User: The target is the tail terminator.

Target sequence: MFRDYLADQMPGVRVSGDVPAAVPAQLVTIRQVPAGSTDKPRHFGWRRLILRCRHRDGEIAAGGLAETVRDLMVESKYAGLGVRDIDVIGEPGRFDDPDDSTPWFQLTVDALFKSKHTTTTE

Starting minibinder sequence: HRRRSLYVEASPAEMEQLLEEEDREEEPSEEVQIFRFALAILYAYARRMGIPDDEPLGVEYEWEEH

Computed backbone of the complex, before any changes:
């Protein structure tokens, strides 16, 4: 289990199944878009990721967090962070959730992760 | 189908340790790859913004499980 794996590797680091009520000043949520949702080939290692950023200090700080994350993701292909390419599909923008008054900023990227050197195996 | 989520609260020092320890694994799973990437980005964020090494940041990862 992925959660149990992380908890076993890092005693003392807080790992849980849900976001607690009290969170740090910066919170980033990353979600993988289901297979078949992107026009880039998944078997080459492409994954579409939606990131949502919030900040305790409000909308301006959350926007700043999202813009910095966007820039770091674009830079990541030159920094050896396990990706070969980043394509920004959706620039950071305010995400309005009718059930949540917290200002979130959302961005969407396509990321090319290092594959297992397979070009035809599913 | 079934949505899964994971929340980790980690300082920059803890992120560095997490990223270093996983280098010893063979081929990581897709979920591990994506999560490690998120950690690496937030570690880089913390270094750029000067977040103290003991100040935690929050990371949530959501995925679908069959």
């Amino acid at each position: 289990m992925f959660r149990d794996y992380l908890a076993d590797q890092m005693p003392g680091v807080r790992v849980s199944g849900d976001v607690p009520a009290a969170v740090p000043a910066q919170l980033v949520t990353i979600r993988q878009v289901p297979a078949g949702s992107t026009d880039k080939p998944r078997h080459f290692g492409w994954r579409r990721l939606i990131l949502r950023c919030r900040h305790r200090d409000g909308e301006i700080a959350a926007g700043g967090l999202a813009e910095t994350v966007r820039d770091l993701m674009v830079e990541s292909k030159y920094a050896g962070l396990g990706v070969r390419d980043i394509d920004v599909i959706g620039e950071p923008g305010r995400f309005d959730d009718p059930d949540d008054s917290t200002p979130w900023f959302q961005l969407t990227v396509d990321a090319l992760f290092k594959s297992k050197h397979t070009t035809t195996t599913e | 189908h079934r949505r899964r989520s994971l929340y980790v609260e980690a300082s920059p020092a803890e992120m560095e340790q997490l990223l270093e320890e996983e280098d010893r694994e063979e081929e990581p799973s897709e979920e591990v790859q994506i999560f490690r990437f998120a950690l690496a980005i937030l570690y880089a964020y913390a270094r750029r913004m000067g977040i103290p090494d003991d100040e935690p940041l929050g990371v949530e990862y959501e995925w679908e499980e069959h």

Reply: All structures and outcomes here are computed predictions, with no experimental check.

User: How does a variant with Y7F and Y61V compare with the start?

Reply: Binder Tyr7, on the first strand, pairs its backbone with target Ser16 and lies against Val19, Pro20 and Leu27. Binder Tyr61, on the second strand, touches target Phe2 and Ile30. The pair is computed to be unfavorable, so the start remains the working design. Phe7 adds target Pro24, while Val61 loses target Phe2. The smaller valine may leave a gap, but neither change is isolated.

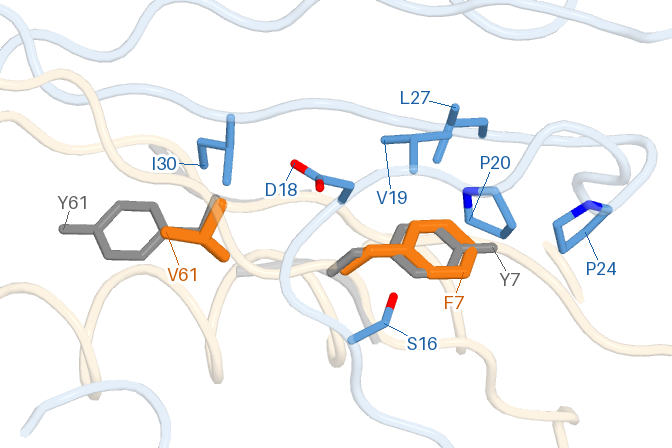
Y7F and Y61V near target Val19, Pro20 and Ile30, with old side chains gray, new ones orange and target residues blue. Here and below, any dashes link polar atoms that lie close in one sampled model; the description keeps to bonds found in a majority of the models.

User: What about G58W?

Reply: Binder Gly58, on the second strand, makes backbone hydrogen bonds with target Gln26 and Val28. By the model, this variant is far less likely to bind. Tryptophan keeps those bonds and meets target Pro20, Pro24 and Leu27, but binder Ser5, Glu9 and Glu60 each lose contact with part of the target. Its bulk probably disturbs how both strands sit.

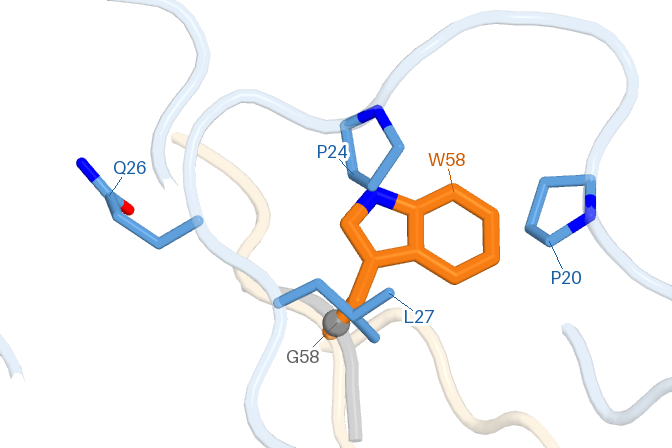
G58W beside target Pro20, Pro24, Gln26 and Leu27.

User: What does E60Y do?

Reply: On the same strand, binder Glu60 pairs its backbone with target Val28 and Ile30, touches Val19 and hydrogen-bonds to Thr29. The change is computed to be favorable and enters the working design. Tyrosine gives up the Thr29 hydrogen bond but keeps the packing and pairing, and binder Tyr61 gains a hydrogen bond to target Gln32. A ring may cover this partly nonpolar patch better than a carboxylate.

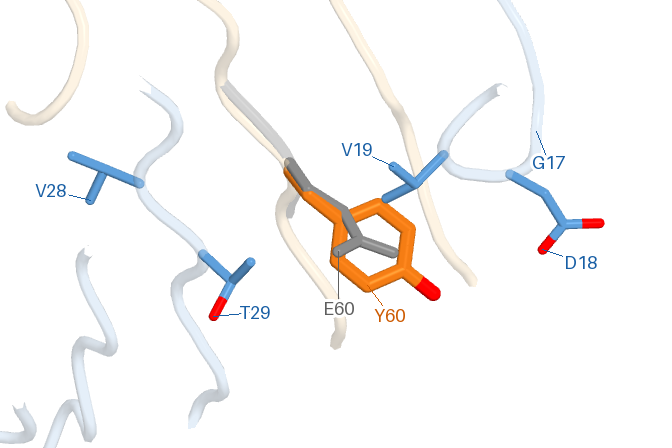
E60Y with target Val19, Val28 and Thr29.

User: And P28D?

Reply: Binder Pro28 sits in a loop and only grazes target Lys116. Predicted binding is about the same, and the change is not kept. Aspartate finds no lasting partner, which suggests a position peripheral to the interface.

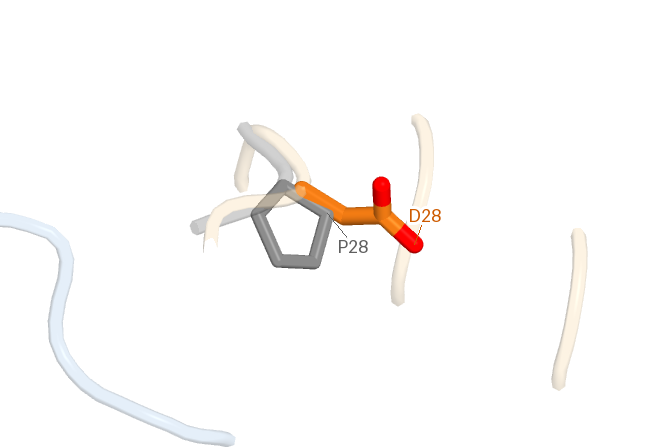
P28D, with no target residue near enough to draw.

User: How do Y7F and Q17R fare together?

Reply: Binder Tyr7 now touches target Asp18 along with its earlier partners, and binder Gln17, in the first helix, rests on target Met10. The pair is computed to be neutral and is left out. Phe7 trades target Leu27 for Pro24, while Arg17 only skims Met10. The tyrosine hydroxyl may be dispensable, though the changes could offset each other.

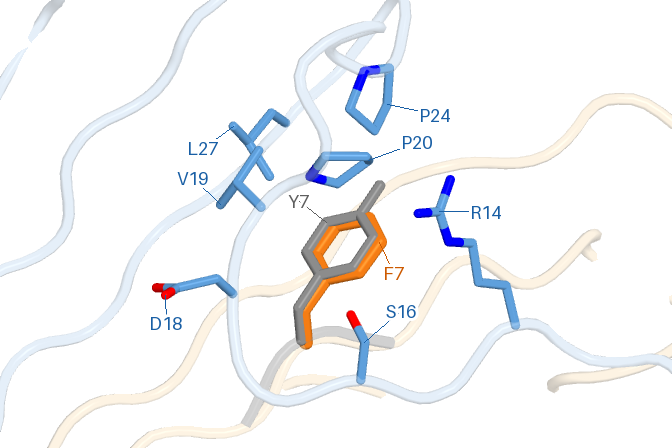
Y7F among target Asp18, Val19, Pro20, Pro24 and Leu27.

User: What happens with L57E?

Reply: Binder Leu57, on the second strand, lies against target Gln26. The change is computed to be strongly unfavorable. The model cannot place this variant reliably, so its contacts are unknown. Replacing a hydrophobic side chain with a charge may unsettle the strand pairing or the binder's own fold.

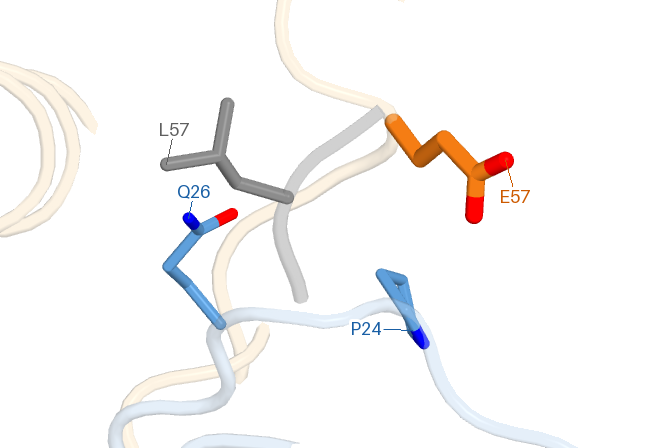
L57E laid onto the earlier design's pose, near target Pro24 and Gln26.

User: What about E30K with E55D?

Reply: Binder Glu30, in the second helix, forms salt bridges with target Arg42 and Arg47 and a hydrogen bond with Gln32. Binder Glu55, in a loop, brushes target Ala25 and Gln26. This variant is much less likely to bind, by the model, and has no dependable bound arrangement. Repulsion between lysine and the target arginines is a plausible cause, although E55D may contribute.

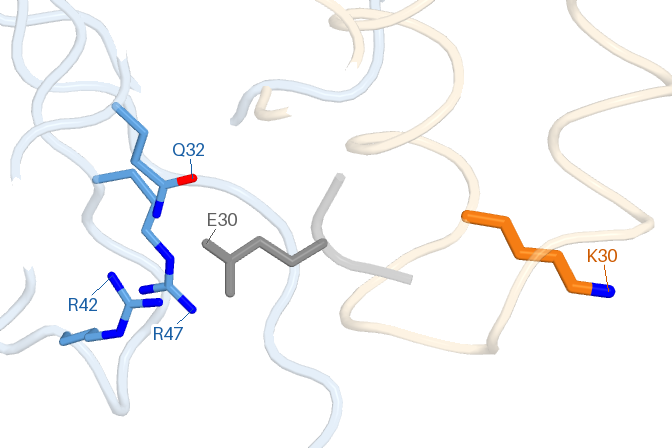
E30K overlaid on the earlier design's pose, with target Gln32, Arg42 and Arg47.

User: And L18I with V59L?

Reply: Binder Leu18, in the first helix, touches target Met10, while binder Val59, on the second strand, scarcely reaches target Leu27, Val28 and Ile30. The model finds this variant more likely to bind, and both changes are carried forward. Ile18 keeps Met10, Leu59 settles against Val28, and binder Ala38 regains contact with Ile30. Hydrophobic packing probably improves, but the credit belongs to the pair.

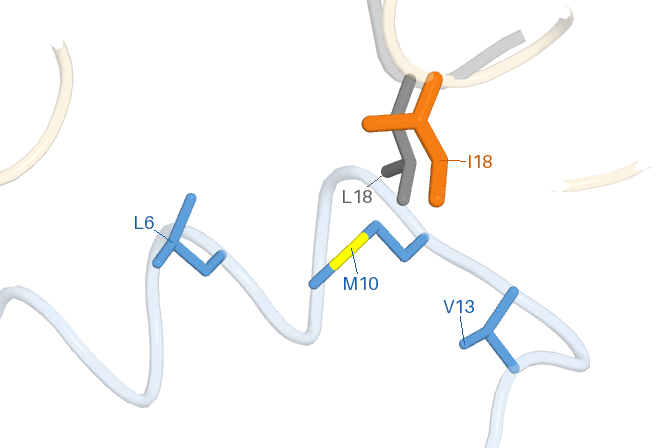
L18I near target Leu6, Met10 and Val13.

User: How does E22L turn out?

Reply: Binder Glu22, in the first helix, has only marginal contact with target Leu6. Leucine is computed to be favorable and joins the working design. It packs against target Phe2, a ring that likely suits a nonpolar neighbor better than a charged one. Elsewhere, binder Ile18 reaches target Val13, and binder Glu21 and Gln33 gain hydrogen bonds to target Tyr5 and the Lys114 backbone, respectively.

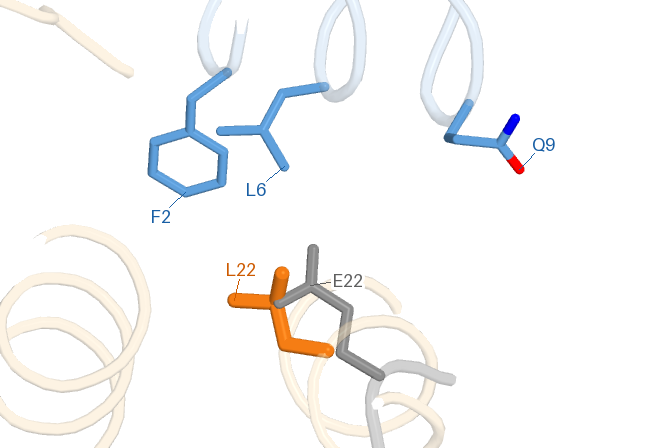
E22L beside target Phe2, Leu6 and Gln9.

User: What does Y61F do?

Reply: Binder Tyr61 rests on target Ile30 and hydrogen-bonds to Gln32. The prediction hardly moves, so tyrosine stays. Phenylalanine keeps the Ile30 contact without the hydrogen bond, suggesting that the hydroxyl adds little.

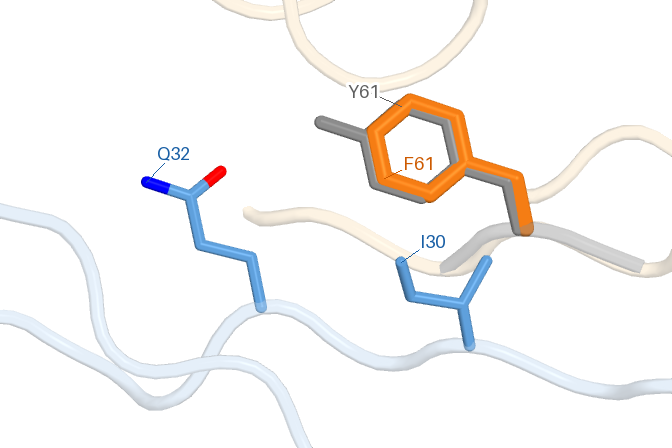
Y61F with target Ile30 and Gln32.

User: And E9Q?

Reply: Binder Glu9, on the first strand, touches target Arg14 and Pro24, making both a backbone hydrogen bond and a salt bridge with the arginine. The variant is about as likely to bind, by the model, and is not adopted. Glutamine keeps everything except the salt bridge, so the charge seems unimportant here.

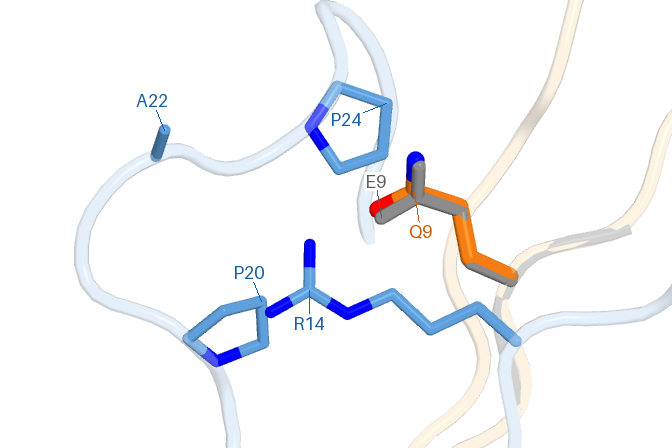
E9Q near target Arg14 and Pro24.

User: What about Y45I?

Reply: Binder Tyr45, in the second helix, hydrogen-bonds to target Gln26 and lies against it, Leu65 and Thr68. Isoleucine is computed to be unfavorable. It keeps target Leu65 and Thr68 and adds Val69 and Leu72, but loses Gln26, while binder Leu22 and Leu59 part from target Phe2 and Val28, respectively. Tyrosine's reach may help seat the whole binder.

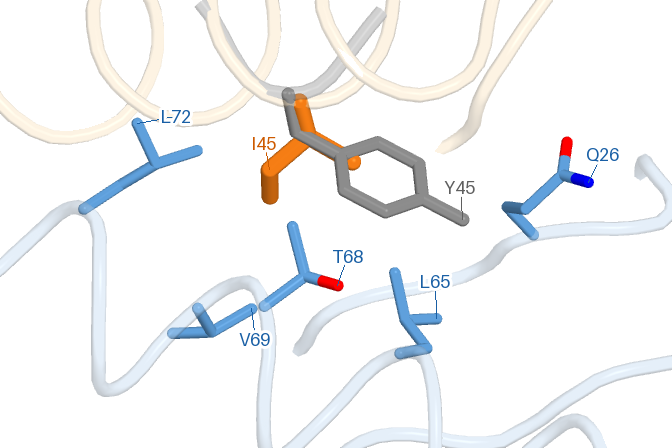
Y45I among target Gln26, Leu65, Thr68, Val69 and Leu72.

User: And Y45Q at the same position?

Reply: The same binder tyrosine spans target Gln26, Leu65 and Thr68. With glutamine, the model makes binding far less likely, and no trustworthy placement emerges. Since isoleucine costs less, hydrophobic bulk appears to matter here, and the ability to hydrogen-bond seems insufficient by itself.

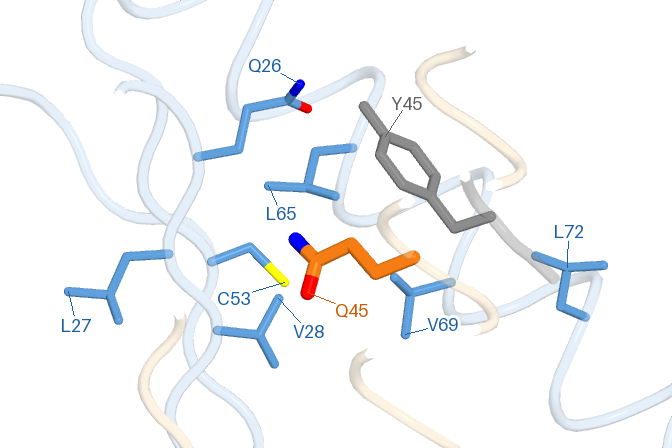
Y45Q laid onto the earlier design's pose, near target Gln26, Val28, Leu65 and Val69.

User: How does V8E fare?

Reply: Binder Val8, on the first strand, lightly contacts target Leu6, Val13, Arg14 and Val15. The change is computed to be unfavorable. Glutamate still grazes target Val13 through Val15, but binder Glu21, Leu22 and Leu59 lose target Tyr5, Phe2 and Ile30, respectively. A charge in these largely nonpolar surroundings may shift the binder.

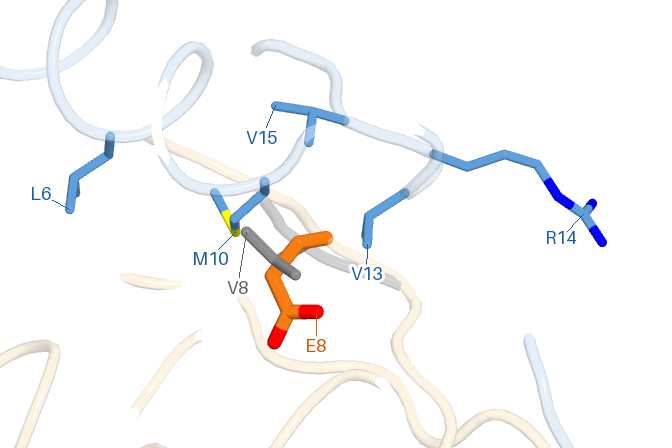
V8E beside target Leu6, Val13, Arg14 and Val15.

User: What happens with Q17R and Y60H?

Reply: Binder Gln17 now only brushes target Met10, while binder Tyr60 covers target Val19 and Thr29 and pairs with Val28 and Ile30. The computed outcome is essentially unchanged, and neither change is kept. His60 preserves those contacts, and Arg17 skims target Met10, Pro11 and Val13. A smaller ring may therefore serve at position 60.

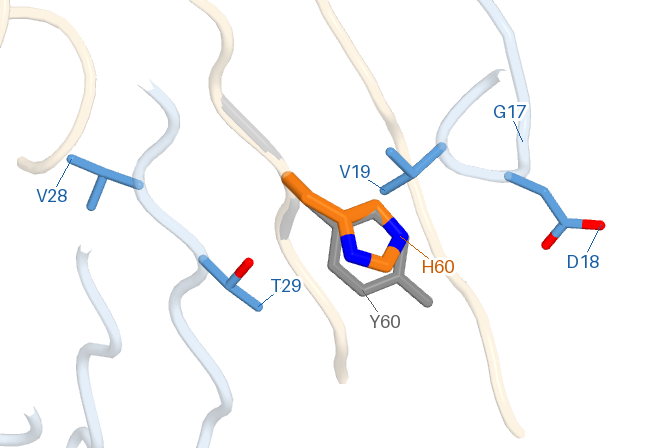
Y60H with target Val19, Val28 and Thr29.

User: What about Q33S?

Reply: Binder Gln33, in the second helix, touches target Phe113 and hydrogen-bonds to the Lys114 backbone. Serine is computed to be neutral, so glutamine remains. The shorter side chain loses the bond and hardly reaches Phe113, implying that these contacts contribute little.

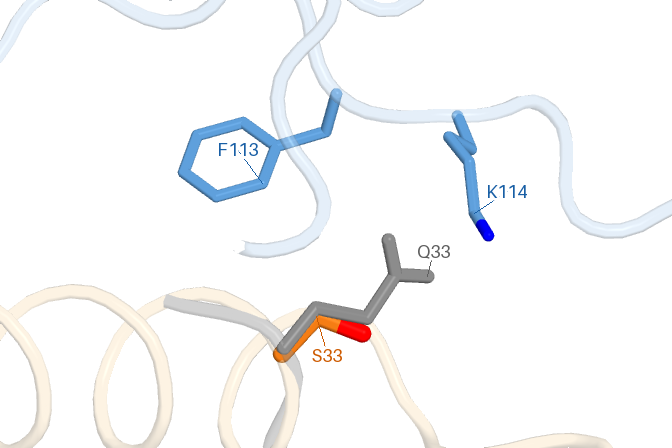
Q33S near target Phe113 and Lys114.

User: And E21L with F35I?

Reply: Binder Glu21, in the first helix, hydrogen-bonds to target Tyr5 and touches Met10. Binder Phe35, in the second, meets target Phe2 and Leu6. Binding is about equally likely, by the model, and the working design stands. Leu21 lies against target Tyr5 and Gln9, while Ile35 keeps only Phe2. Binder Ile18 picks up target Leu6, possibly compensating.

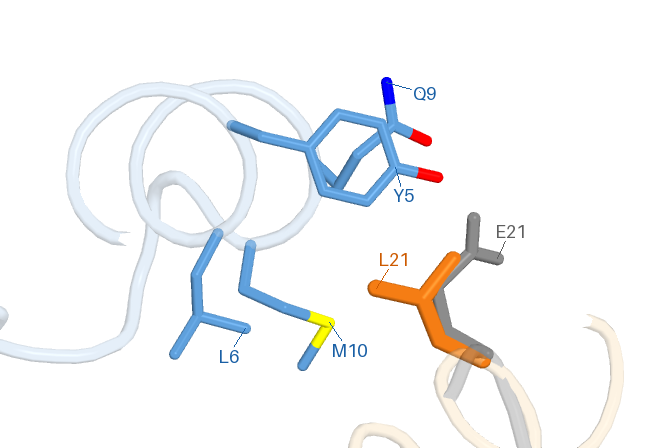
E21L among target Tyr5, Leu6, Gln9 and Met10.

User: What does E64I do?

Reply: Binder Glu64, late in the second strand, rests against target Pro34. The change makes no clear difference to the prediction and is set aside. Isoleucine has no persistent target contact, so this edge of the interface probably matters little.

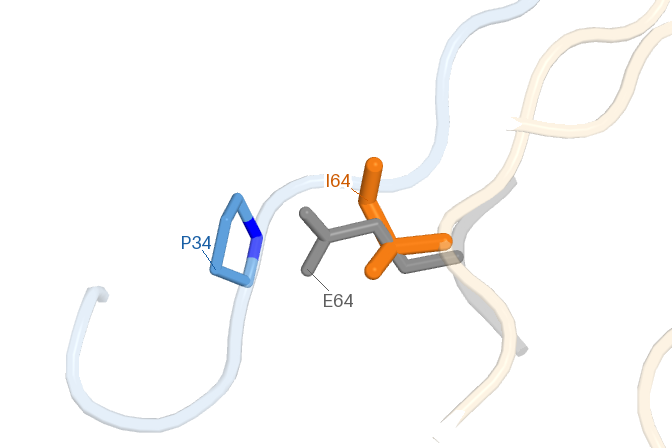
E64I beside target Pro34.

User: How about A10Y?

Reply: Binder Ala10, on the first strand, just reaches target Val13. By the model, the variant is less likely to bind. Tyrosine packs against Val13, but binder Glu14 loses that contact, and binder Glu21 and Leu22 lose target Tyr5 and Phe2. Despite added contacts elsewhere, the ring may push the first helix aside.

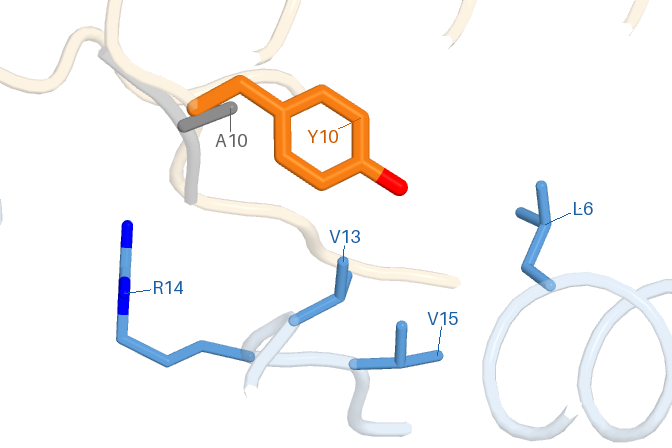
A10Y near target Leu6, Val13, Arg14 and Val15.

User: Which design is best overall?

Reply: The working design with L18I, E22L, V59L and E60Y is best. By the model, it is far more likely to bind than the start, and its interface is predicted with confidence.

Final sequence: HRRRSLYVEASPAEMEQILEELDREEEPSEEVQIFRFALAILYAYARRMGIPDDEPLGLYYEWEEH

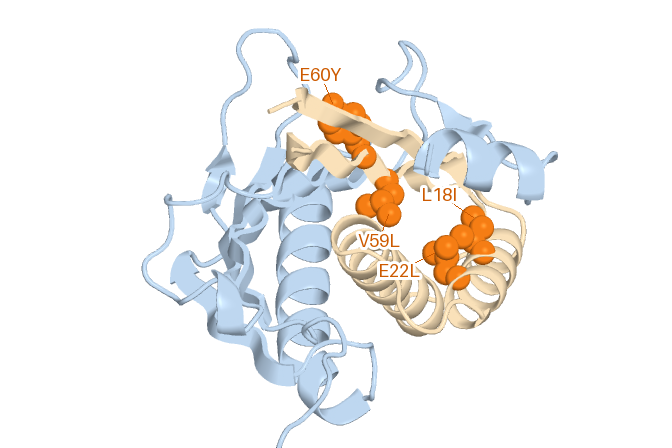
The final complex, with the target pale blue, the binder pale orange and side chains that differ from the start as orange spheres.

User: What does this target want from a binder?

Reply: The predictions favor strands that pair with the target's backbone at Arg14 and Ser16 and from Gln26 to Gln32. On those binder strands, they favor glycine at 58, nonpolar residues at 8 and 57, a small residue at 10, and a ring at 60 and perhaps 61.

On the binder's helices, they favor leucine at 22 against target Phe2, tyrosine at 45 between target Gln26 and Leu65, and probably an acid at 30 facing target Arg42 and Arg47. Binder Ile18 is favored together with Leu59. Binder Ile34, Phe37 and Ile41 also cover hydrophobic target surface, though no variant tests them.

Binder positions 9, 28, 33 and 64 tolerate the changes tried. The predictions disfavor acids at 8 or 57, large rings at 10 or 58, shorter side chains at 45, especially a polar one, and probably a positive charge at 30.